# Nanobody substitutions against a protein disulfide-isomerase thioredoxin domain

The target was the thioredoxin domain of protein disulfide-isomerase from Aspergillus oryzae.

Target sequence: VLDDKVEPSIKSEAIPETQEGPVTVVVAHSYKDLVLDNEKDVLLEFYAPWCGHCKALAPKYEELASLYKDIPEVTIAKIDATANDVPDSITGFPTIKLFAAGAKDSPVEYEGSRTVEDLANFVKENGK

Starting nanobody (VHH), numbered sequentially along the chain: QVQLVETGGGLVQPGGSLRLSCTASGFTFDDDDSNWVRQAPGKGLEWLSGIFSVPGGIYYADSVKGRFTISRDNAKNTLYLQMNSLQPDDTAVYFCARAEERPGGRYRYYWGQGTQVTVSS

Modelled complex:
Amino acid sequence: VLDDKVEPSIKSEAIPETQEGPVTVVVAHSYKDLVLDNEKDVLLEFYAPWCGHCKALAPKYEELASLYKDIPEVTIAKIDATANDVPDSITGFPTIKLFAAGAKDSPVEYEGSRTVEDLANFVKENGK
Amino acid sequence: QVQLVETGGGLVQPGGSLRLSCTASGFTFDDDDSNWVRQAPGKGLEWLSGIFSVPGGIYYADSVKGRFTISRDNAKNTLYLQMNSLQPDDTAVYFCARAEERPGGRYRYYWGQGTQVTVSS
């Protein structure tokens, strides 16, 4: 017996061996490193595979991420909130939050139109 | 009170077919996402197919494309899944999930109790 106290298991997908696309894939095991413990502005989409608005957002979100491919201070990321335990309270899909550098404990939820232009403006206006 | 009831599951031999139905009562969803999801023994939820108003159209997971066909009869408030060429790996509890749009363009999903499909010799 190693220990009488056992930390609860965290539901997580496997950490990807590579990031294949412009959108950074976050899983529960990488959440701290990729979202919280860094000096980047991280725009994070919480999605579900059965969510139609999430499917409609996906190509726009990839376009947005491509705009930031050469801007290392900003990460455009997504996480499947049905397959990964997350510290945030998620009540609907998609949910999009900006975790700004220096303000990770006060993320700002995006409530605007899901166009590339409006999302890019949101990141510019609320990031560092 | 919104209720979703799946029917049509059962035992079928490999290569066989089943048609699942999911009937909603107590509410008619406008512009809803209508989905089939399954859970095999000891595994997580696997999304199979959906009919979405945004983006418009019908979508399938690669694992079932070509074998399963989703359809919806809005007059009967019923979602269907025609499953052909069933294999033992299709054994699972099958759920329908249908959405209510919430403010901010988010969805709240309602789930049925599920119907068991067993594919075995």

All structures and binding effects described here were predicted, and none was measured.

## F52D

For the F52D mutant, binding was expected to be weaker than the starting design's. In the binder's CDR2, F52 had rested against target W50, G52 and K55, whereas with aspartate the complex could not be modelled reliably. A short, charged side chain was probably a poor replacement for a ring covering this surface, even with a lysine nearby. F52 was retained.

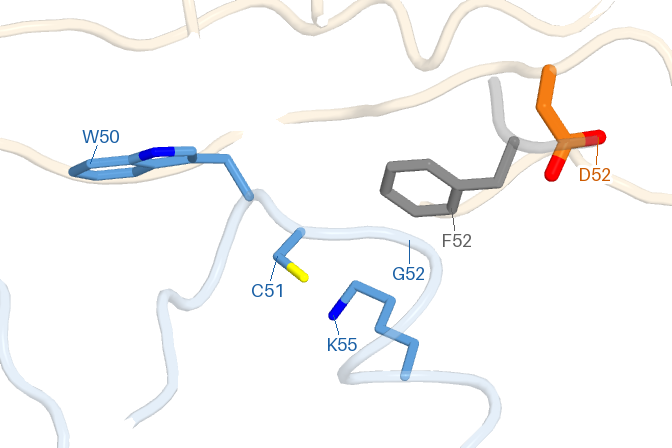
F52D laid onto the earlier pose, with the old side chain in gray, the new one in orange and target W50, C51, G52 and K55 in blue. These views use one predicted model apiece and draw its polar contacts as dashes; the text follows the consensus of the predictions, so the two can differ.

## N35I

For the binder carrying N35I, predicted association with the target was favored over the starting design, and the substitution was kept. In CDR1, N35 had touched target W50 and hydrogen-bonded to its backbone; isoleucine kept only the packing. Binder Y109 traded its own bond to that backbone for contact with target F93, and binder P55 lost touch with target K55. A nonpolar neighbor for the tryptophan apparently outweighed the lost hydrogen bonds.

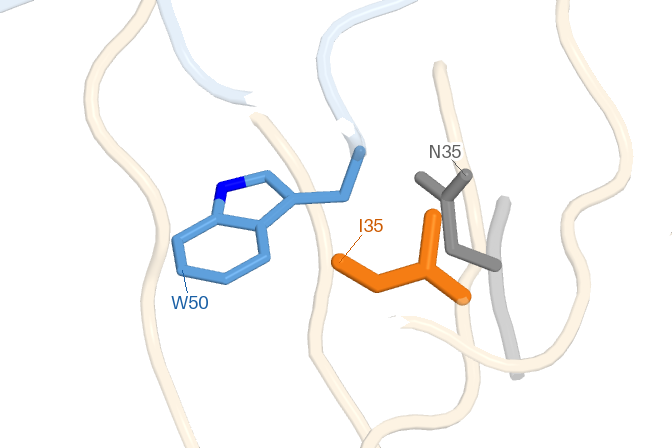
N35I beside target W50.

## D33T

Modelled binding deteriorated sharply after D33T, which was discarded. In the best design so far, D33 of CDR1 hydrogen-bonded to the backbone of target G52. The mutant had no dependable placement on the target, perhaps because threonine lacked the reach and charge that suit a carboxylate to a backbone NH.

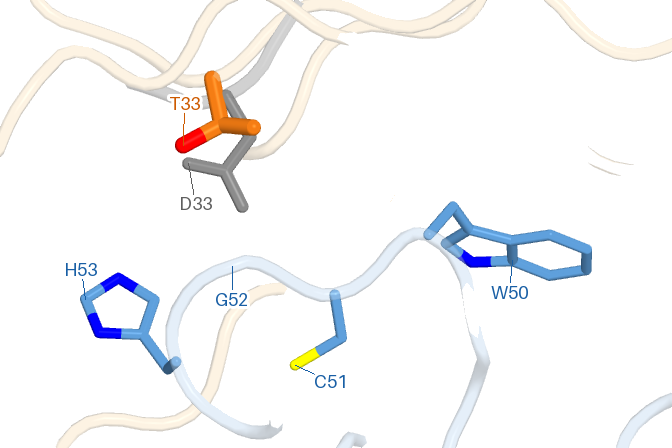
D33T laid onto the earlier pose, with target W50, C51, G52 and H53.

## G105P

The G105P mutant was expected to bind far more weakly than the best design so far. The backbone of G105, in CDR3, had hydrogen-bonded to target R114, and with proline no convincing complex emerged. Proline restricts the backbone and may have prevented a loop shape open to glycine, which stayed.

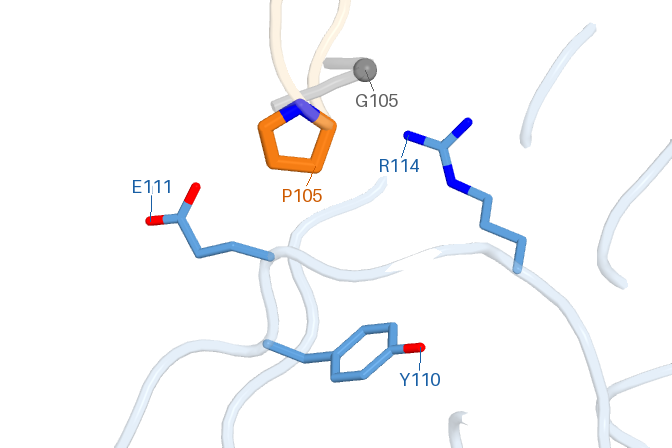
G105P with target Y110, E111 and R114.

## V54Y

With V54Y, predicted association was strongly disfavored relative to the best design so far. V54 in CDR2 had sat against target H53, but the mutant's position on the target was uncertain. The much larger ring probably did not fit the space beside the histidine, and the substitution was dropped.

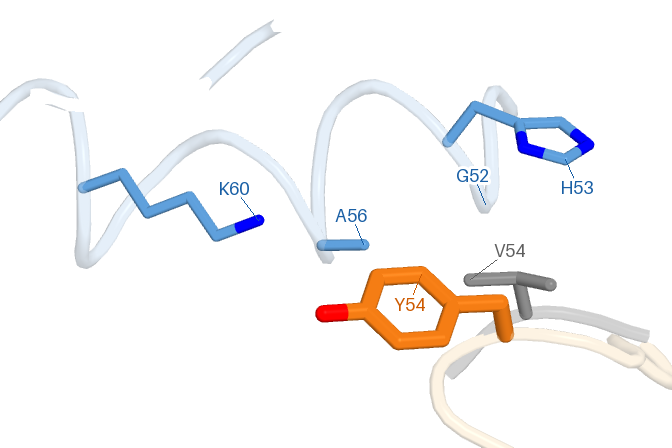
V54Y laid onto the earlier pose, with target G52, H53, A56 and K60.

## V54S

Computed binding deteriorated after V54S, so valine remained. Serine only grazed target H53, against which valine had packed. Binder P55 also lost contact with target G52, and binder Y109 with target F93. Taken with the tyrosine result, this suggested that the position suited a modestly sized nonpolar side chain.

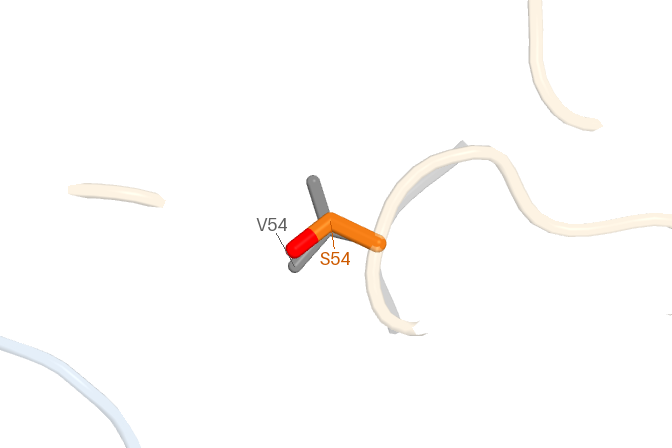
V54S, with the old binder laid onto the new pose and no target residue close enough to draw.

## R106W

For the R106W mutant, binding was expected to be much weaker than that of the best design so far. R106 in CDR3 had lain against target G92 and formed a salt bridge with target E109. Tryptophan gave no trustworthy bound arrangement, plausibly because it replaced a flexible cation with a rigid, neutral ring. It was not adopted.

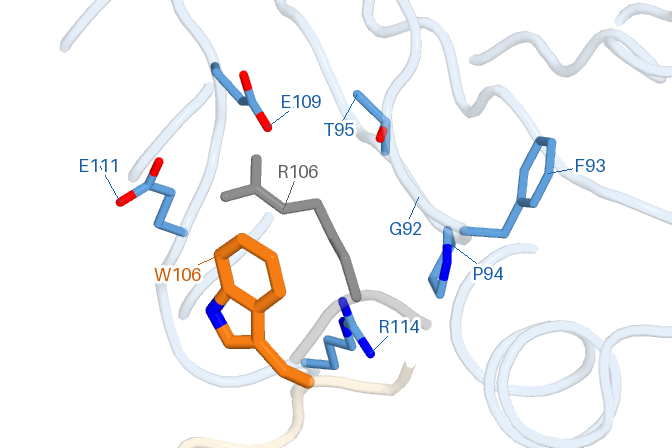
R106W laid onto the earlier pose, with target G92, F93, P94, T95, E109, E111 and R114.

## I35Y

For the binder carrying I35Y, modelled association was heavily disfavored relative to the best design so far. I35 had nestled against target W50, while the tyrosine mutant could not be placed with confidence. The space that accepted isoleucine was probably too tight for an aromatic ring. I35 stayed.

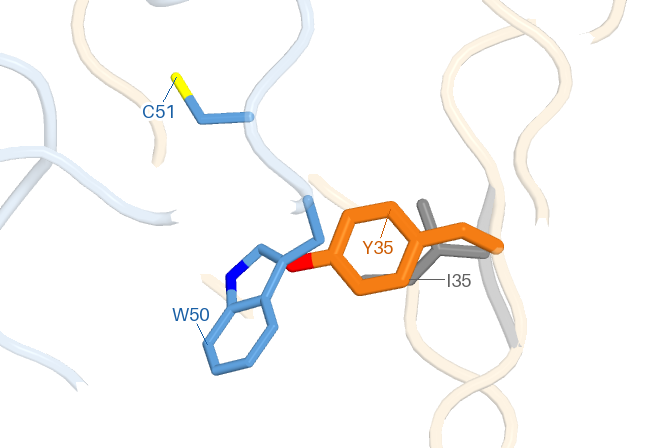
I35Y laid onto the earlier pose, with target W50 and C51.

## G105D

Predicted binding deteriorated after G105D, and it was set aside. Aspartate preserved glycine's backbone hydrogen bond to target R114 and added contact with target H53, but the binder shifted. Its Y109 reached target G92, while its D33 lost the bond to target G52 and its F52 left target G52 and K55. Those losses seemed to cost more than the new contacts returned.

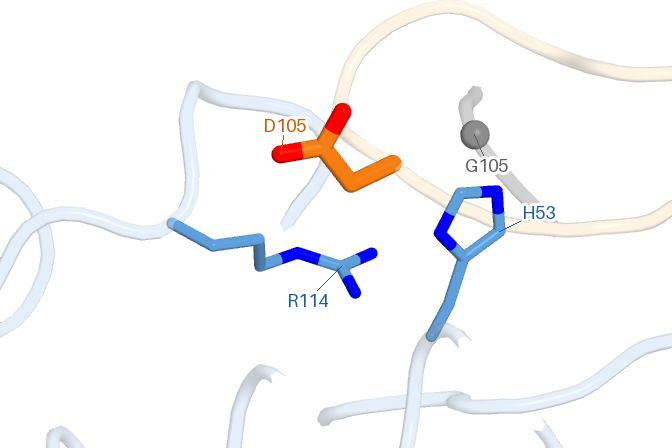
G105D with target H53 and R114.

## G105W

The G105W mutant was expected to bind more weakly than the best design so far. Tryptophan leaned on target S113, but the backbone bond to target R114 disappeared, as did contact between binder P55 and target G52. Glycine was retained. Its advantage over proline, aspartate and tryptophan alike suggested that the loop needed flexibility or minimal bulk here.

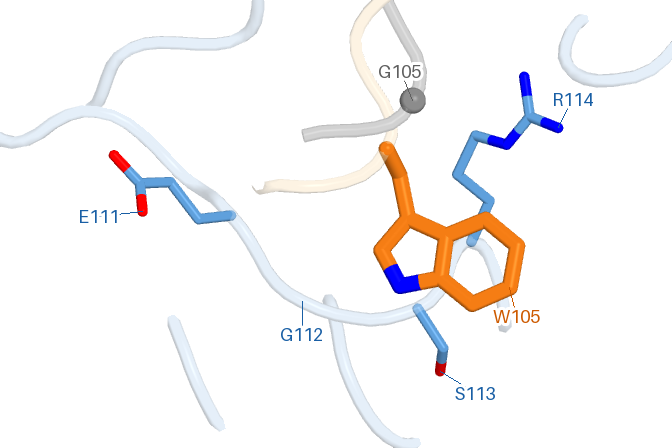
G105W with target E111, G112, S113 and R114.

## R102I

With R102I, predicted association was favored over the best design so far, and the substitution was carried forward. R102 in CDR3 had made no lasting contact with the target, whereas isoleucine settled against target T91, whose methyl group offers a nonpolar partner. Binder R106 also gained a hydrogen bond to target T91 and contact with target T95, so the benefit may have included better seating of the loop.

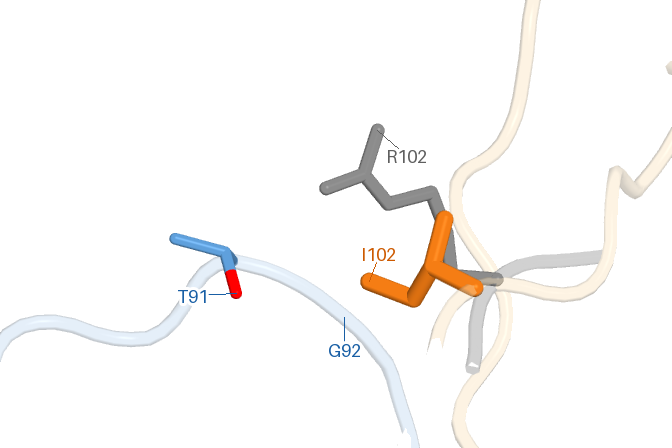
R102I with target T91 and G92.

## G56D

Modelled binding improved after G56D, which joined the design. Neither glycine nor aspartate at this CDR2 position touched the target consistently, so direct contact did not explain the gain. Elsewhere, binder V54 gained a backbone-to-backbone hydrogen bond with target H53, and binder R106 reached target F93. An indirect effect on loop shape was one possible reason.

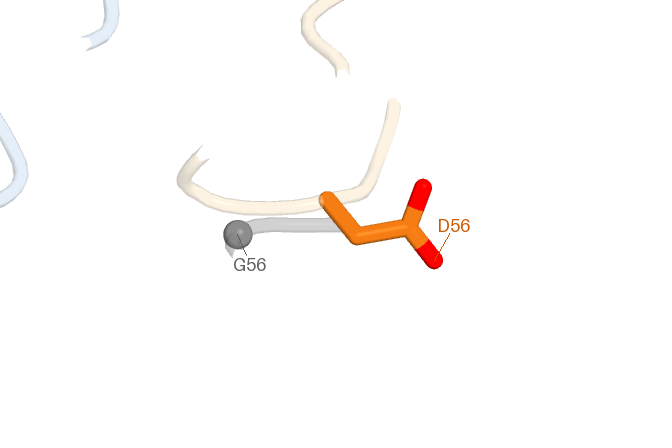
G56D, with no target residue close enough to draw.

## R106K and R108K

For the mutant combining R106K and R108K, binding was expected to be stronger than that of the best design so far, and both were kept. K106 preserved the salt bridge to target E109 and the packing against target G92 and T95, but gave up arginine's bond to target T91 and contact with target F93. Binder residue 108, also in CDR3, only brushed target T91 before and after. The contacts offered no clear explanation, and neither substitution could be credited alone.

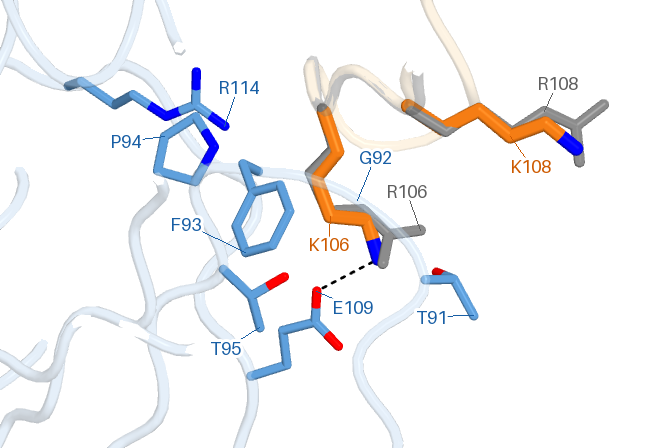
R106K and R108K with target T91, G92, F93, P94, T95, E109 and R114.

## K108Q

For the binder carrying K108Q, computed association was disfavored relative to the best design so far. Glutamine hydrogen-bonded to the backbone of target T91, a residue that lysine had only skimmed, but binder D33 lost its bond to target G52. That loss, or the removal of a positive charge, may have outweighed the new bond. K108 remained.

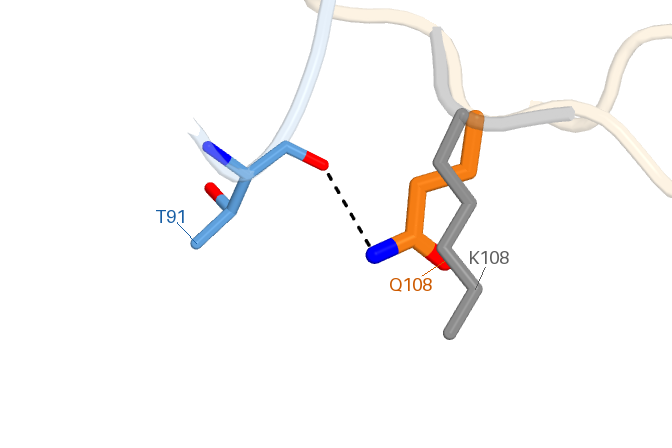
K108Q beside target T91.

## K106Y

Predicted binding deteriorated greatly after K106Y, so lysine stayed. K106 had lain along target G92 and T95 and paired with target E109; tyrosine left the binding mode unresolved. As with tryptophan earlier, the likely problem was a bulky, neutral ring where a flexible, positive side chain had met the glutamate.

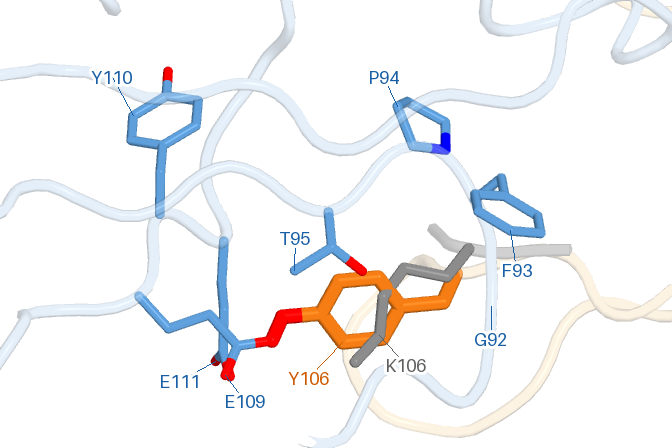
K106Y with target G92, F93, P94, T95, E109, Y110 and E111.

## F52Y

The F52Y mutant was expected to bind more strongly than the best design so far and took its place. Tyrosine maintained phenylalanine's contacts with target G52 and K55 and added a hydrogen bond to the backbone of target W50. Binder V54 lost its backbone bond with target H53, and binder P55 its contact with target A56. Unlike aspartate, tyrosine supplied a polar group while preserving the ring, which probably accounted for the gain.

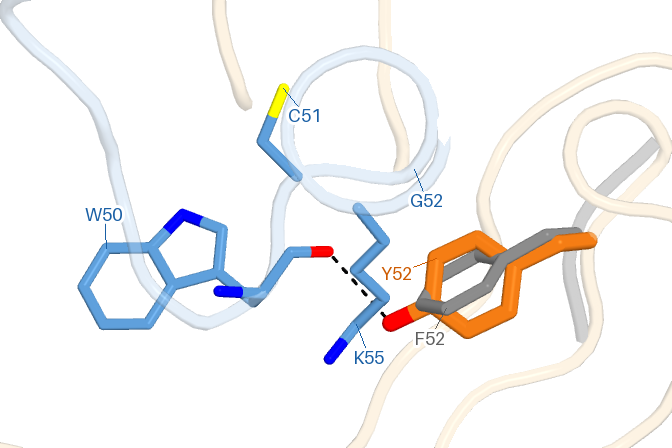
F52Y with target W50, C51, G52 and K55.

## Y107S and Y109M

With Y107S and Y109M together in CDR3, modelled association was strongly disfavored relative to the best design so far, and neither was kept. S107 held the backbone-to-backbone bond with target F93 but lost tyrosine's packing and hydrogen bond with target H53. M109 still met target W50 but no longer target C51 or F93. Binder D33 lost its bond to target G52, and binder V54 and I102 parted from target H53 and T91, respectively. One or both rings probably supported the wider interface, though their roles could not be separated.

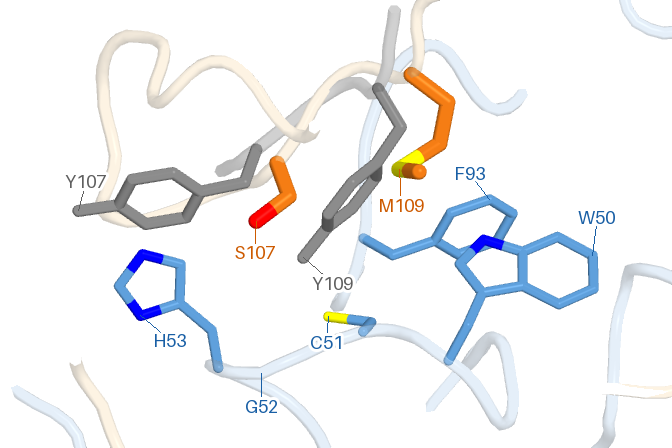
Y107S and Y109M with target W50, C51, G52, H53 and F93.

## I35L

Computed binding deteriorated after I35L, and isoleucine was retained. Both side chains touched target W50, but with leucine, binder D33 lost its hydrogen bond to the backbone of target G52. Because the two residues are isomers, the difference probably lay in their branching, which may have altered how CDR1 sat.

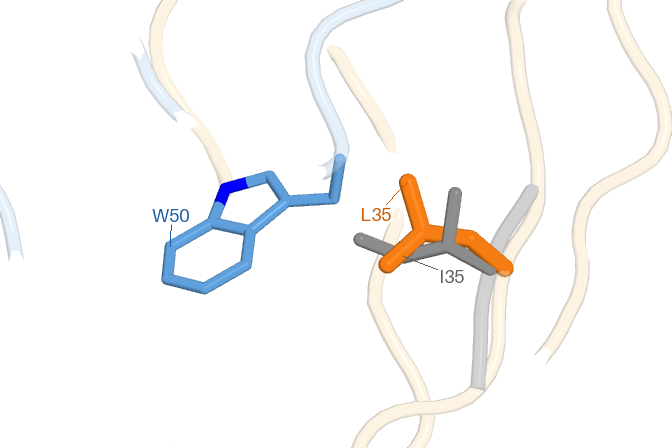
I35L beside target W50.

## The design with N35I, F52Y, G56D, R102I, R106K and R108K

The best design overall carried these six substitutions. It was predicted to bind far better than the starting nanobody, and its interface was modelled with confidence.

Final sequence: QVQLVETGGGLVQPGGSLRLSCTASGFTFDDDDSIWVRQAPGKGLEWLSGIYSVPDGIYYADSVKGRFTISRDNAKNTLYLQMNSLQPDDTAVYFCARAEEIPGGKYKYYWGQGTQVTVSS

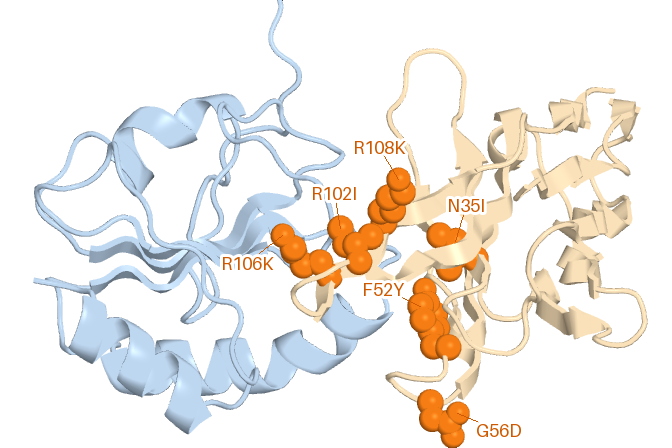
The whole final complex, with the target in pale blue, the binder in pale orange and the side chains that differ from the start as orange spheres.

## What the predictions favored against this target

The predictions favored a hydrophobic surround for target W50, supplied by binder I35 and Y109 and framework residues V37, L45, W47 and W111. Isoleucine did better at position 35 than asparagine, leucine or tyrosine. Along target W50 to K55, the preferred binder combined packing with hydrogen bonds to the target's backbone, using aspartate at 33, tyrosine at 52 and proline at 55, while its compact V54 and aromatic Y107 met target H53.

Toward target T91 to T95, E109 and R114, the favored CDR3 had nonpolar isoleucine at 102, glycine at 105 and a flexible cation at 106. Aspartate at binder position 56 and the paired lysines at 106 and 108 also helped, for less evident reasons.

The predictions argued against aromatic rings at binder positions 35, 54 and 106, serine at 54, glutamine at 108, replacing G105 or D33, and removing the ring at 52 or those at 107 and 109 together. Several disfavored mutants lost the bond from binder D33 to target G52 through substitutions elsewhere, so a new local contact was best judged alongside what the rest of the interface gave up.